# Side-chain changes in a nanobody designed against a DRBM domain-containing protein

The target was a DRBM domain-containing protein from *Fistulina hepatica* ATCC 64428.

Target sequence: MNNQHIDGSVRLNNYLQAKNRLNALNYEQYMEGPRNAPTWTVRVKIDGVVLGSASGRQIHIARDLAANQALETLIQAWGY

Starting nanobody, numbered sequentially: EVQLVESGGGLVQAGGSLRLSCVASGITVDRNIMAWYRQPPGNERDWVATIFGSLIDYADSVKGRFTVSRDNAKNTLYLQMNSLEPEDTATYYCWDLDNRIWGQGTLVTVSS

Structure prediction before any mutation:
């Protein structure tokens, strides 16, 4: 199933907007590793608390994975 | 009403250990996303650790030295701080992310 229109960062945004918590969301992004094969790391913070983290060669993929992790945790804590 | 009360702070020499406690009322600590923060003198509050269910995570600066835990029967969070360094000097706060409630803080001073 192709989900290009519903990805982790969009799903997290929508969830937080529905909870009136979108302004608590912050992404921290940085590049690490060997110069010839750098790795992007993305962390998702809610009110400064890291709830998702992922790394990979493509920043957009790492961002969506980190967002999905954070979203799963938030749904467990706050419900749908 | 939700209340969080931190304790266990004090003066300790570098390399030493302290255990902080956060006693909660009005919430159940194992149901909420709970965190420890610290505020160094003259600086902003910095995240230290998170606990929610089986999720436990730490800021890079404290990994391997600090351990968060909870005692659900006492509705209490703990922060075990080992190998303390002068840069760990701060007021430590317990934080309930769900309700956005802080405790009063407990001061930790690490001397060299």
């Amino acid at each position: 199933m192709n989900n290009q229109h519903i990805d982790g960062s969009v799903r997290l945004n929508n969830y937080l907007q529905a909870k009136n918590r979108l302004n608590a969301l912050n992404y921290e992004q940085y590049m690490e590793g060997p110069r010839n094969a750098p790795t992007w790391t993305v962390r998702v913070k809610i009110d400064g608390v890291v709830l998702g983290s992922a790394s990979g060669r493509q920043i957009h993929i790492a961002r969506d994975l980190a967002a999905n992790q954070a979203l799963e945790t938030l749904i467990q804590a706050w419900g749908y | 009403e939700v209340q969080l009360v931190e304790s266990g702070g004090g003066l300790v020499q570098a390399g030493g250990s302290l255990r902080l406690s956060c006693v909660a009322s009005g919430i159940t600590v194992d149901r909420n996303i709970m965190a420890w923060y610290r505020q160094p003198p003259g600086n902003e509050r910095d995240w230290v650790a998170t606990i929610f269910g089986s999720l436990i995570d730490y800021a890079d600066s404290v990994k391997g030295r600090f351990t968060v835990s909870r005692d659900n029967a006492k509705n209490t969070l703990y922060l075990q701080m080992n190998s303390l360094e002068p840069e760990d000097t701060a007021t430590y706060y317990c934080w309930d992310l769900d309700n956005r409630i802080w405790g009063q803080g407990t001061l930790v001073t690490v001397s060299s």

All structures and effects described here were computed, and none was measured experimentally.

## The CDR2 and CDR3 contacts

The first candidate made the changes L97→A and N99→T in the binder's CDR3. If tested, it was expected to come out far behind its parent, the starting sequence. L97 had rested against target I46 and D47, its backbone hydrogen-bonded to target R21, whereas N99 had no steady partner. No reliable complex emerged; lost leucine packing was a plausible cause.

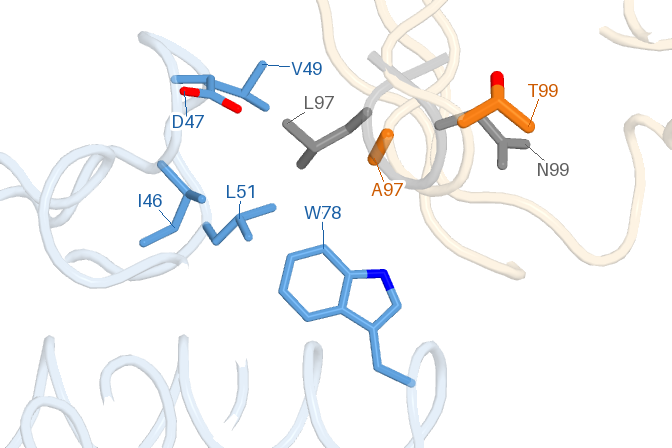
L97→A and N99→T overlaid on the parent's pose near target I46, D47 and W78, with old side chains gray, new ones orange and target residues blue. The close-ups each come from a single predicted structure, whose polar contacts are dashed; the text goes by what most predictions agree on, which may be fewer bonds.

Binding under the CDR2 changes T50→V and L55→G was predicted to be roughly preserved, and the parent sequence was retained. Valine, similar in size to threonine, kept the contact with target V49. L55 had only grazed target T73, so glycine apparently had little to lose.

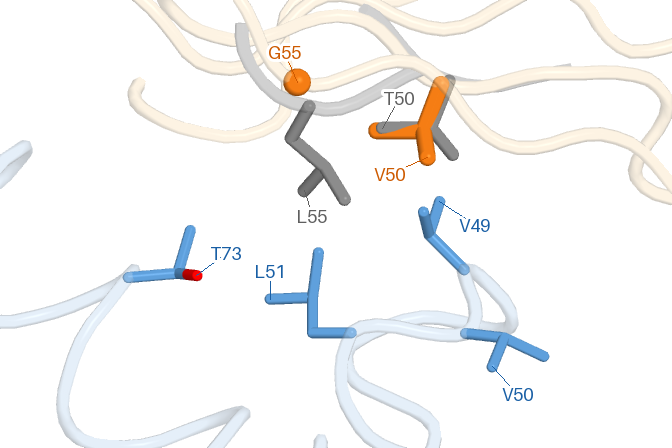
T50→V and L55→G with target V49, V50, L51 and T73.

Versus the parent sequence, F52→M with D98→Q was predicted to bind far worse. Binder F52 had lain against target helix residues Q76 and A77, while D98 had hydrogen-bonded to target W78 and, through the backbone, R21. The candidate could not be placed confidently, and either change might have been responsible.

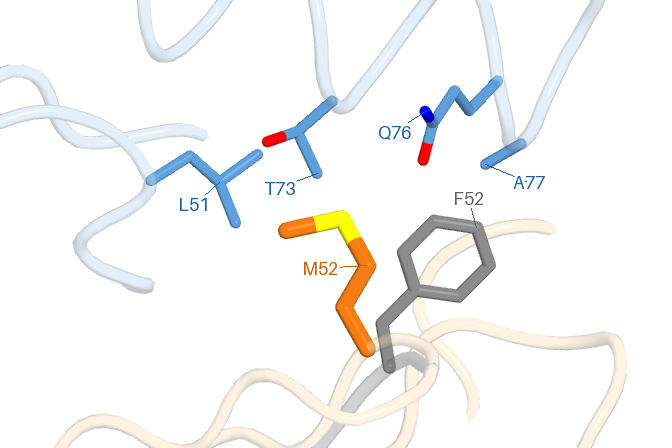
F52→M overlaid on the parent's pose beside target T73, Q76 and A77.

If tested, D57→F with D98→N was expected to come out ahead, and this candidate became the parent sequence. Binder D57 had scarcely reached target V50, but phenylalanine covered the target strand from V50 to S53 and met Q69. N98 kept only the hydrogen bond to target W78. The broad aromatic contact seemed the likelier source of the gain, although it was not isolated.

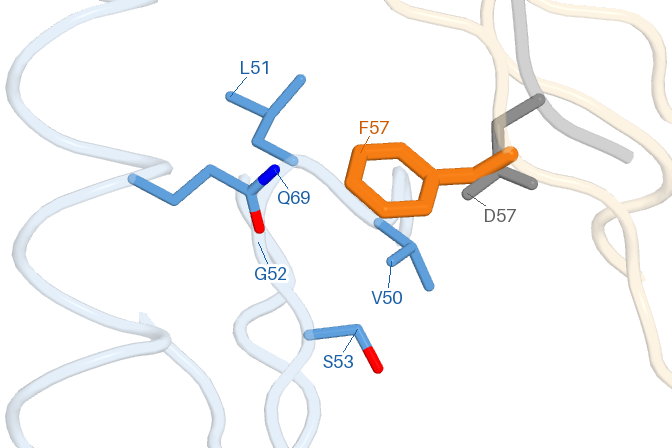
D57→F with target V50, L51, G52, S53 and Q69.

Under G53→Q and L97→E, predicted binding improved, and both changes were carried forward. Binder position 53 had no stable contact before or after. L97 had touched target I46, D47 and V49; glutamate stayed against D47 and formed a salt bridge with target R21. That pairing may have outweighed both repulsion from D47 and the loss of binder Y37's hydrogen bond to the target G48 backbone.

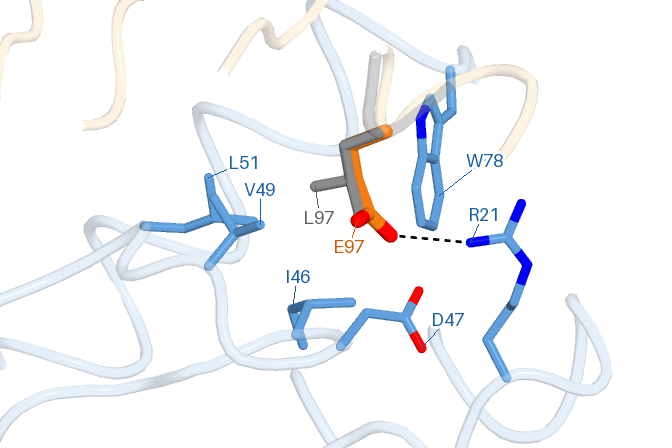
L97→E with target R21, I46, D47 and V49.

Relative to the new parent sequence, L55→R with R100→Y bound worse in the prediction. R55 exchanged leucine's packing against target T73 for a hydrogen bond and added a salt bridge to target E72. Y100 hydrogen-bonded to target R21 but gave up arginine's salt bridge with target D47. Binder W47 also lost contact with target V49, and binder N98 its bond to target W78. The new polar contacts apparently did not repay these losses.

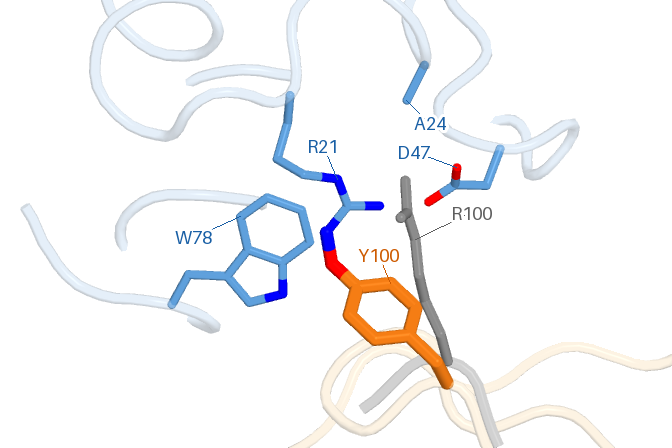
R100→Y with target R21, A24, D47 and W78.

## The target strand around V49 and the helix at W78

T50→W with R100→Y, if tested, was expected to fall far behind the parent sequence. Binder T50 had sat against target V49 and hydrogen-bonded to the backbone of target V50. No dependable binding mode was found. Because the previous candidate had still docked with Y100, crowding of the strand by tryptophan was a reasonable suspicion.

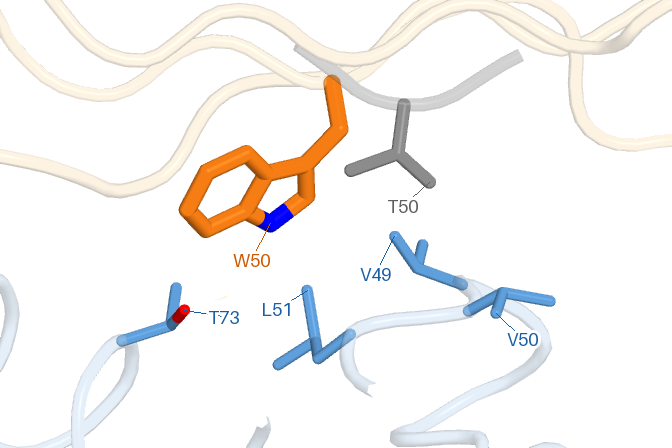
T50→W with target V49, V50, L51 and T73.

Modelled binding under F57→Y and N98→Y was improved, making this the parent sequence. Y57 still covered target V50 to G52, no longer touched S53, and hydrogen-bonded to target Q69, a bond phenylalanine's side chain cannot make. Y98 replaced the hydrogen bond to target W78 with packing and gained a backbone hydrogen bond to target R21. Binder E97 meanwhile traded its R21 salt bridge for a backbone hydrogen bond and reached W78. Either tyrosine could have contributed.

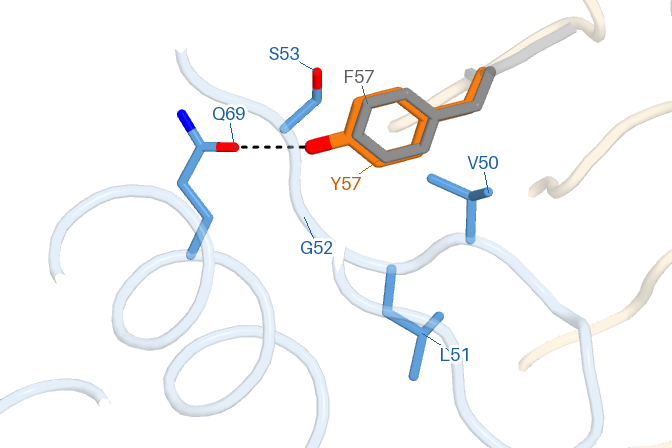
F57→Y with target V50, L51, G52 and Q69.

Against this parent sequence, T50→L with Y98→F was computed to bind worse. Leucine touched target V49 and L51 but could not reproduce threonine's bond to the strand backbone, and binder I33 lost contact with target T73. F98 retained tyrosine's contacts, which pointed to position 50 as the likelier problem.

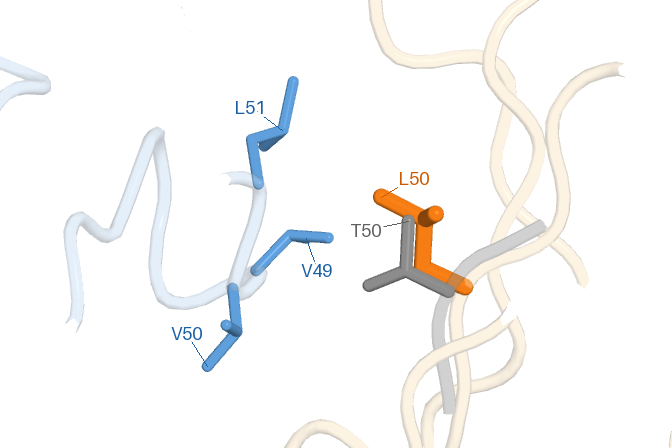
T50→L with target V49, V50 and L51.

A test of A35→E with Y98→A was expected to place it far behind the parent sequence. Binder A35 had fitted against target V49, a nonpolar setting ill suited to a larger, charged residue. Alanine at 98 removed the ring that had met target W78. Either could explain why no credible complex was obtained.

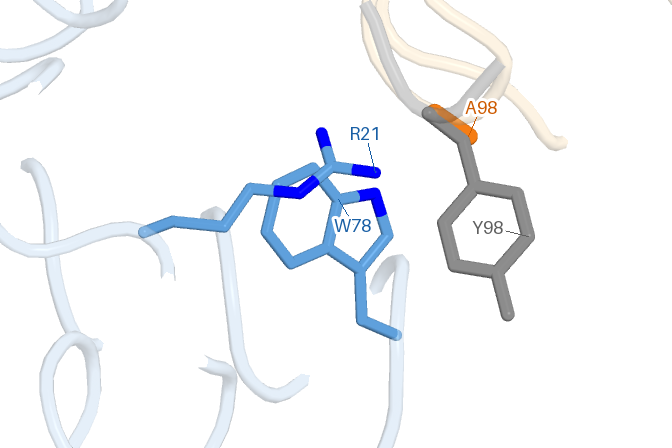
Y98→A overlaid on the parent's pose beside target R21 and W78.

## The charged patch at target R21 and D47 and the CDR2 face

Binding under F52→H and E97→K was predicted to be severely impaired. F52 had covered target T73, Q76 and A77, and E97 had nestled against target I46, D47 and W78. Histidine offered a more polar ring, while lysine might have brought positive charge near target R21. Without a trustworthy structure, both explanations remained tentative.

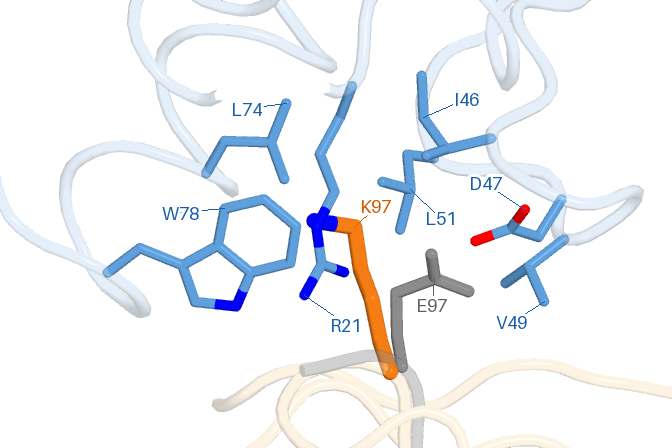
E97→K overlaid on the parent's pose among target R21, I46, D47 and W78.

Compared with the parent sequence, F52→L with R100→L was modelled as binding far worse. The changes removed both the flat ring on the target helix and the charge that had paired with target D47. The binder found no convincing orientation, suggesting that hydrophobicity alone was insufficient at one or both sites.

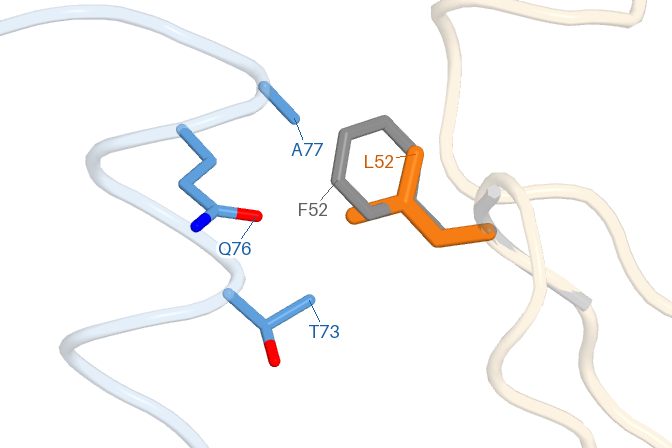
F52→L overlaid on the parent's pose beside target T73, Q76 and A77.

If tested, T50→Q with Y57→G was expected to trail the parent sequence by a wide margin. Q50 still touched target V49 but lacked the bond to the target V50 backbone, and G57 kept none of tyrosine's contacts. Binder I33, A35 and E97 also lost their packing against target T73, V49 and I46, respectively. Releasing the strand seemed to loosen the wider interface.

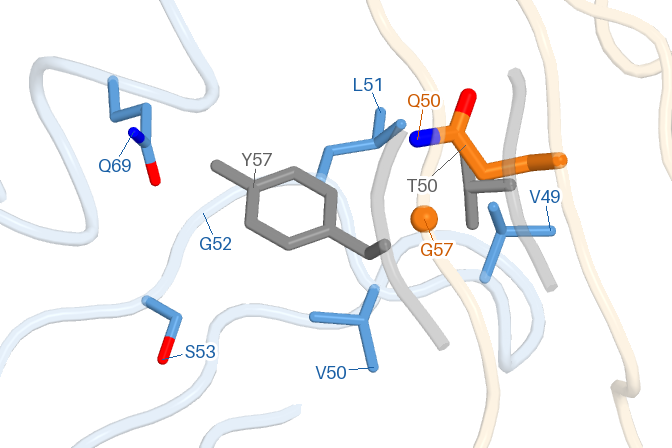
T50→Q and Y57→G with target V49 to S53 and Q69.

Predicted binding under Y57→F and E97→R was greatly impaired, with no well-defined complex. Phenylalanine lacked the hydroxyl for bonding to target Q69, but had served at 57 in earlier parents. Suspicion therefore fell mainly on R97, whose length and positive charge may have been unwelcome beside target R21, despite the nearby acidic D47.

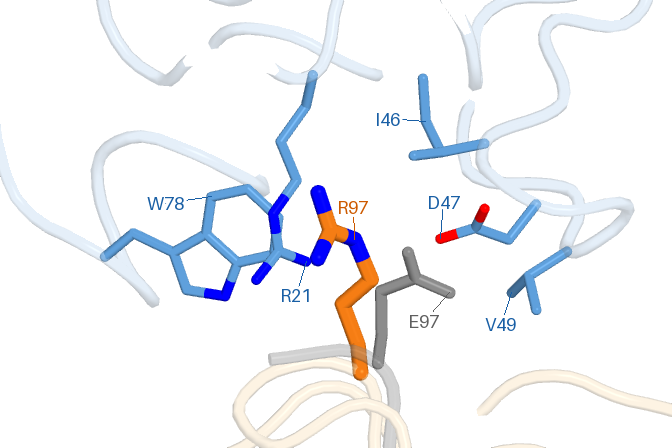
E97→R overlaid on the parent's pose among target R21, I46, D47 and W78.

Versus the parent sequence, E97→F with R100→K was predicted to bind much more weakly. F97 reached hydrophobic target residues I46, V49, L51 and W78, and K100 kept the salt bridge to target D47. However, binder positions 97 and 98 lost their backbone hydrogen bonds to target R21, position 100 stopped packing against it, and binder A35 left target V49. Extra nonpolar surface apparently could not compensate for the looser hold on R21.

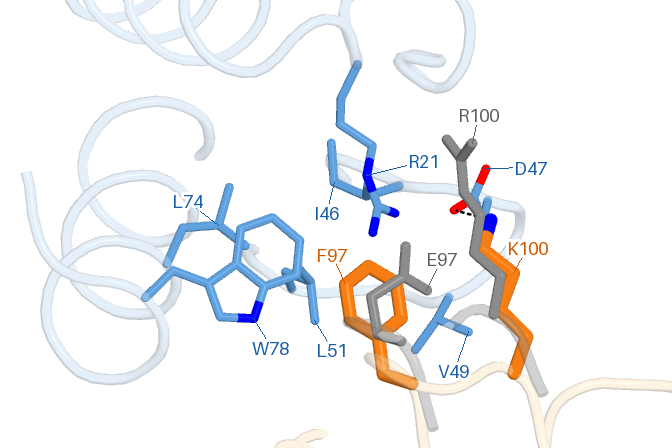
E97→F and R100→K with target R21, I46, D47, V49 and W78.

## The target helix around A77 and the neighbouring strand and loop

I33→H with F52→T, if tested, was expected to finish far behind the parent sequence. Binder I33 had contacted target L51, T73 and A77, sharing the helix surface with F52. Both replacements were more polar and may have disrupted this hydrophobic cluster, although the modelled arrangement was too uncertain to show it.

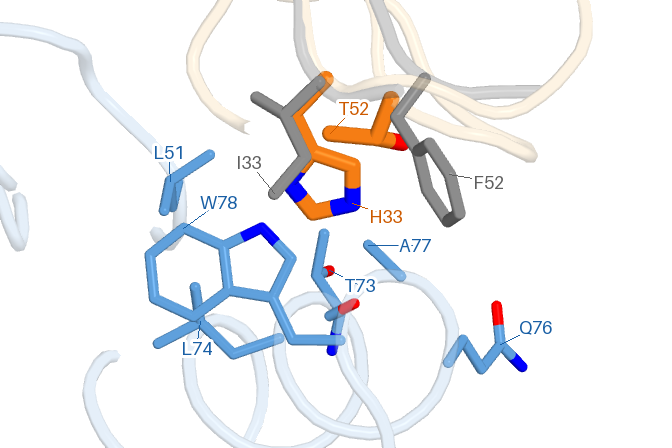
I33→H and F52→T overlaid on the parent's pose near target L51, T73, Q76 and A77.

Under F52→L and Y98→D, computed binding was sharply reduced, and no reliable placement emerged. The changes removed the rings that had met target A77 and W78, respectively. Aspartate had been accommodated at 98 in the starting design, so the loss of F52, alone or together with that of Y98, was the more plausible cause.

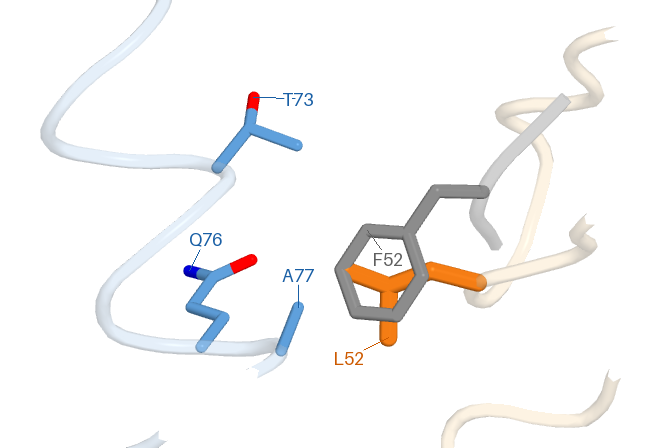
F52→L with target T73, Q76 and A77.

Relative to the parent sequence, Y57→T with R100→Y bound far worse in the model. T57 merely brushed target V50, and Y100 offered target D47 a hydrogen bond in place of a salt bridge. Binder T50 lost its bond to the strand backbone, while binder I33 and A35 parted from target T73 and V49. Similar losses had accompanied G57, suggesting that a ring at 57 helped seat the whole face.

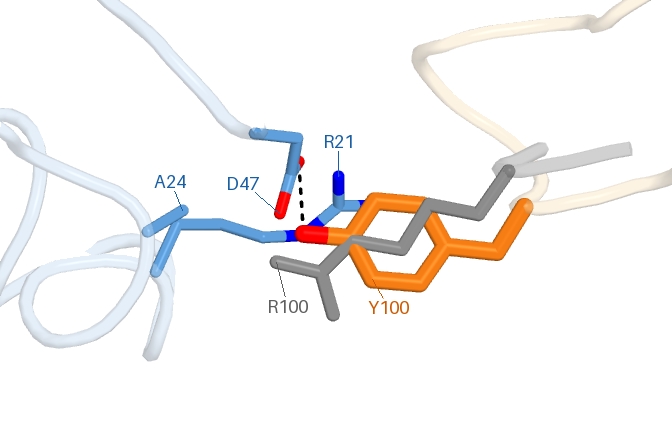
R100→Y with target R21, A24 and D47.

If tested, Y57→G with E97→R was expected to come out far behind the parent sequence. Glycine removed the ring lying along the target strand, and arginine reversed the charge beside target R21. No confident complex was obtained, and the effects could not be separated.

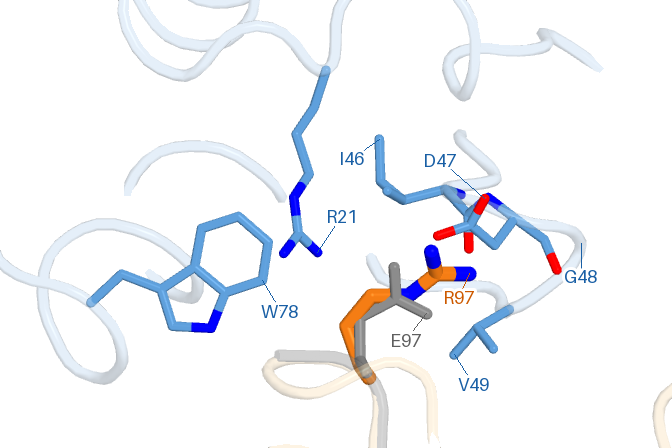
E97→R overlaid on the parent's pose near target R21, I46, D47 and G48.

## The interface as a whole

The best design carried G53→Q, D57→Y, L97→E and D98→Y. It was predicted to bind far better than the starting nanobody, and its interface was modelled with confidence.

Final sequence: EVQLVESGGGLVQAGGSLRLSCVASGITVDRNIMAWYRQPPGNERDWVATIFQSLIYYADSVKGRFTVSRDNAKNTLYLQMNSLEPEDTATYYCWDEYNRIWGQGTLVTVSS

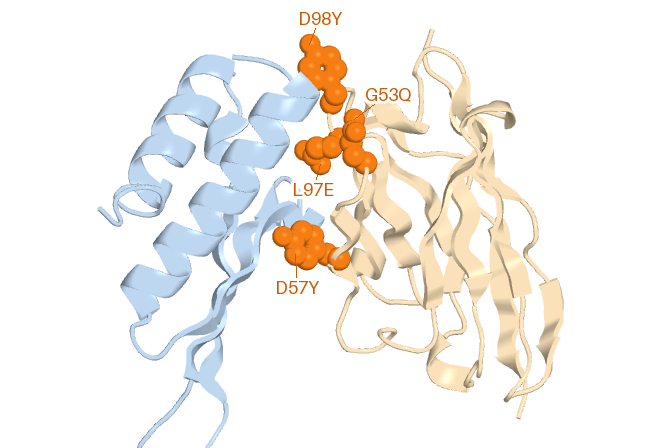
The final complex, with the target pale blue, the binder pale orange and side chains that differ from the start shown as orange spheres.

Because changes came in pairs, preferences at single positions remained inferences. Along the target strand, the predictions favored an aromatic ring at binder position 57, with tyrosine also bonding to target Q69. They favored small residues at binder 35 and 50 against target V49, beside framework Y37 and W47. Threonine at 50 could bond to the strand backbone, although valine was tolerated in the starting design. On the target helix, they favored the binder's hydrophobic I33 and F52; every candidate that replaced F52 fared far worse.

Around target R21, D47 and W78, the predictions favored glutamate at binder 97 and tyrosine at 98, with their backbone hydrogen bonds to R21 intact, and arginine at 100 to pair with D47. Binder Q53 had no evident role. The predictions argued against larger residues at 35 or 50, polar replacements at 33 or 52, small residues at 57, and alanine, phenylalanine or positive charge at 97.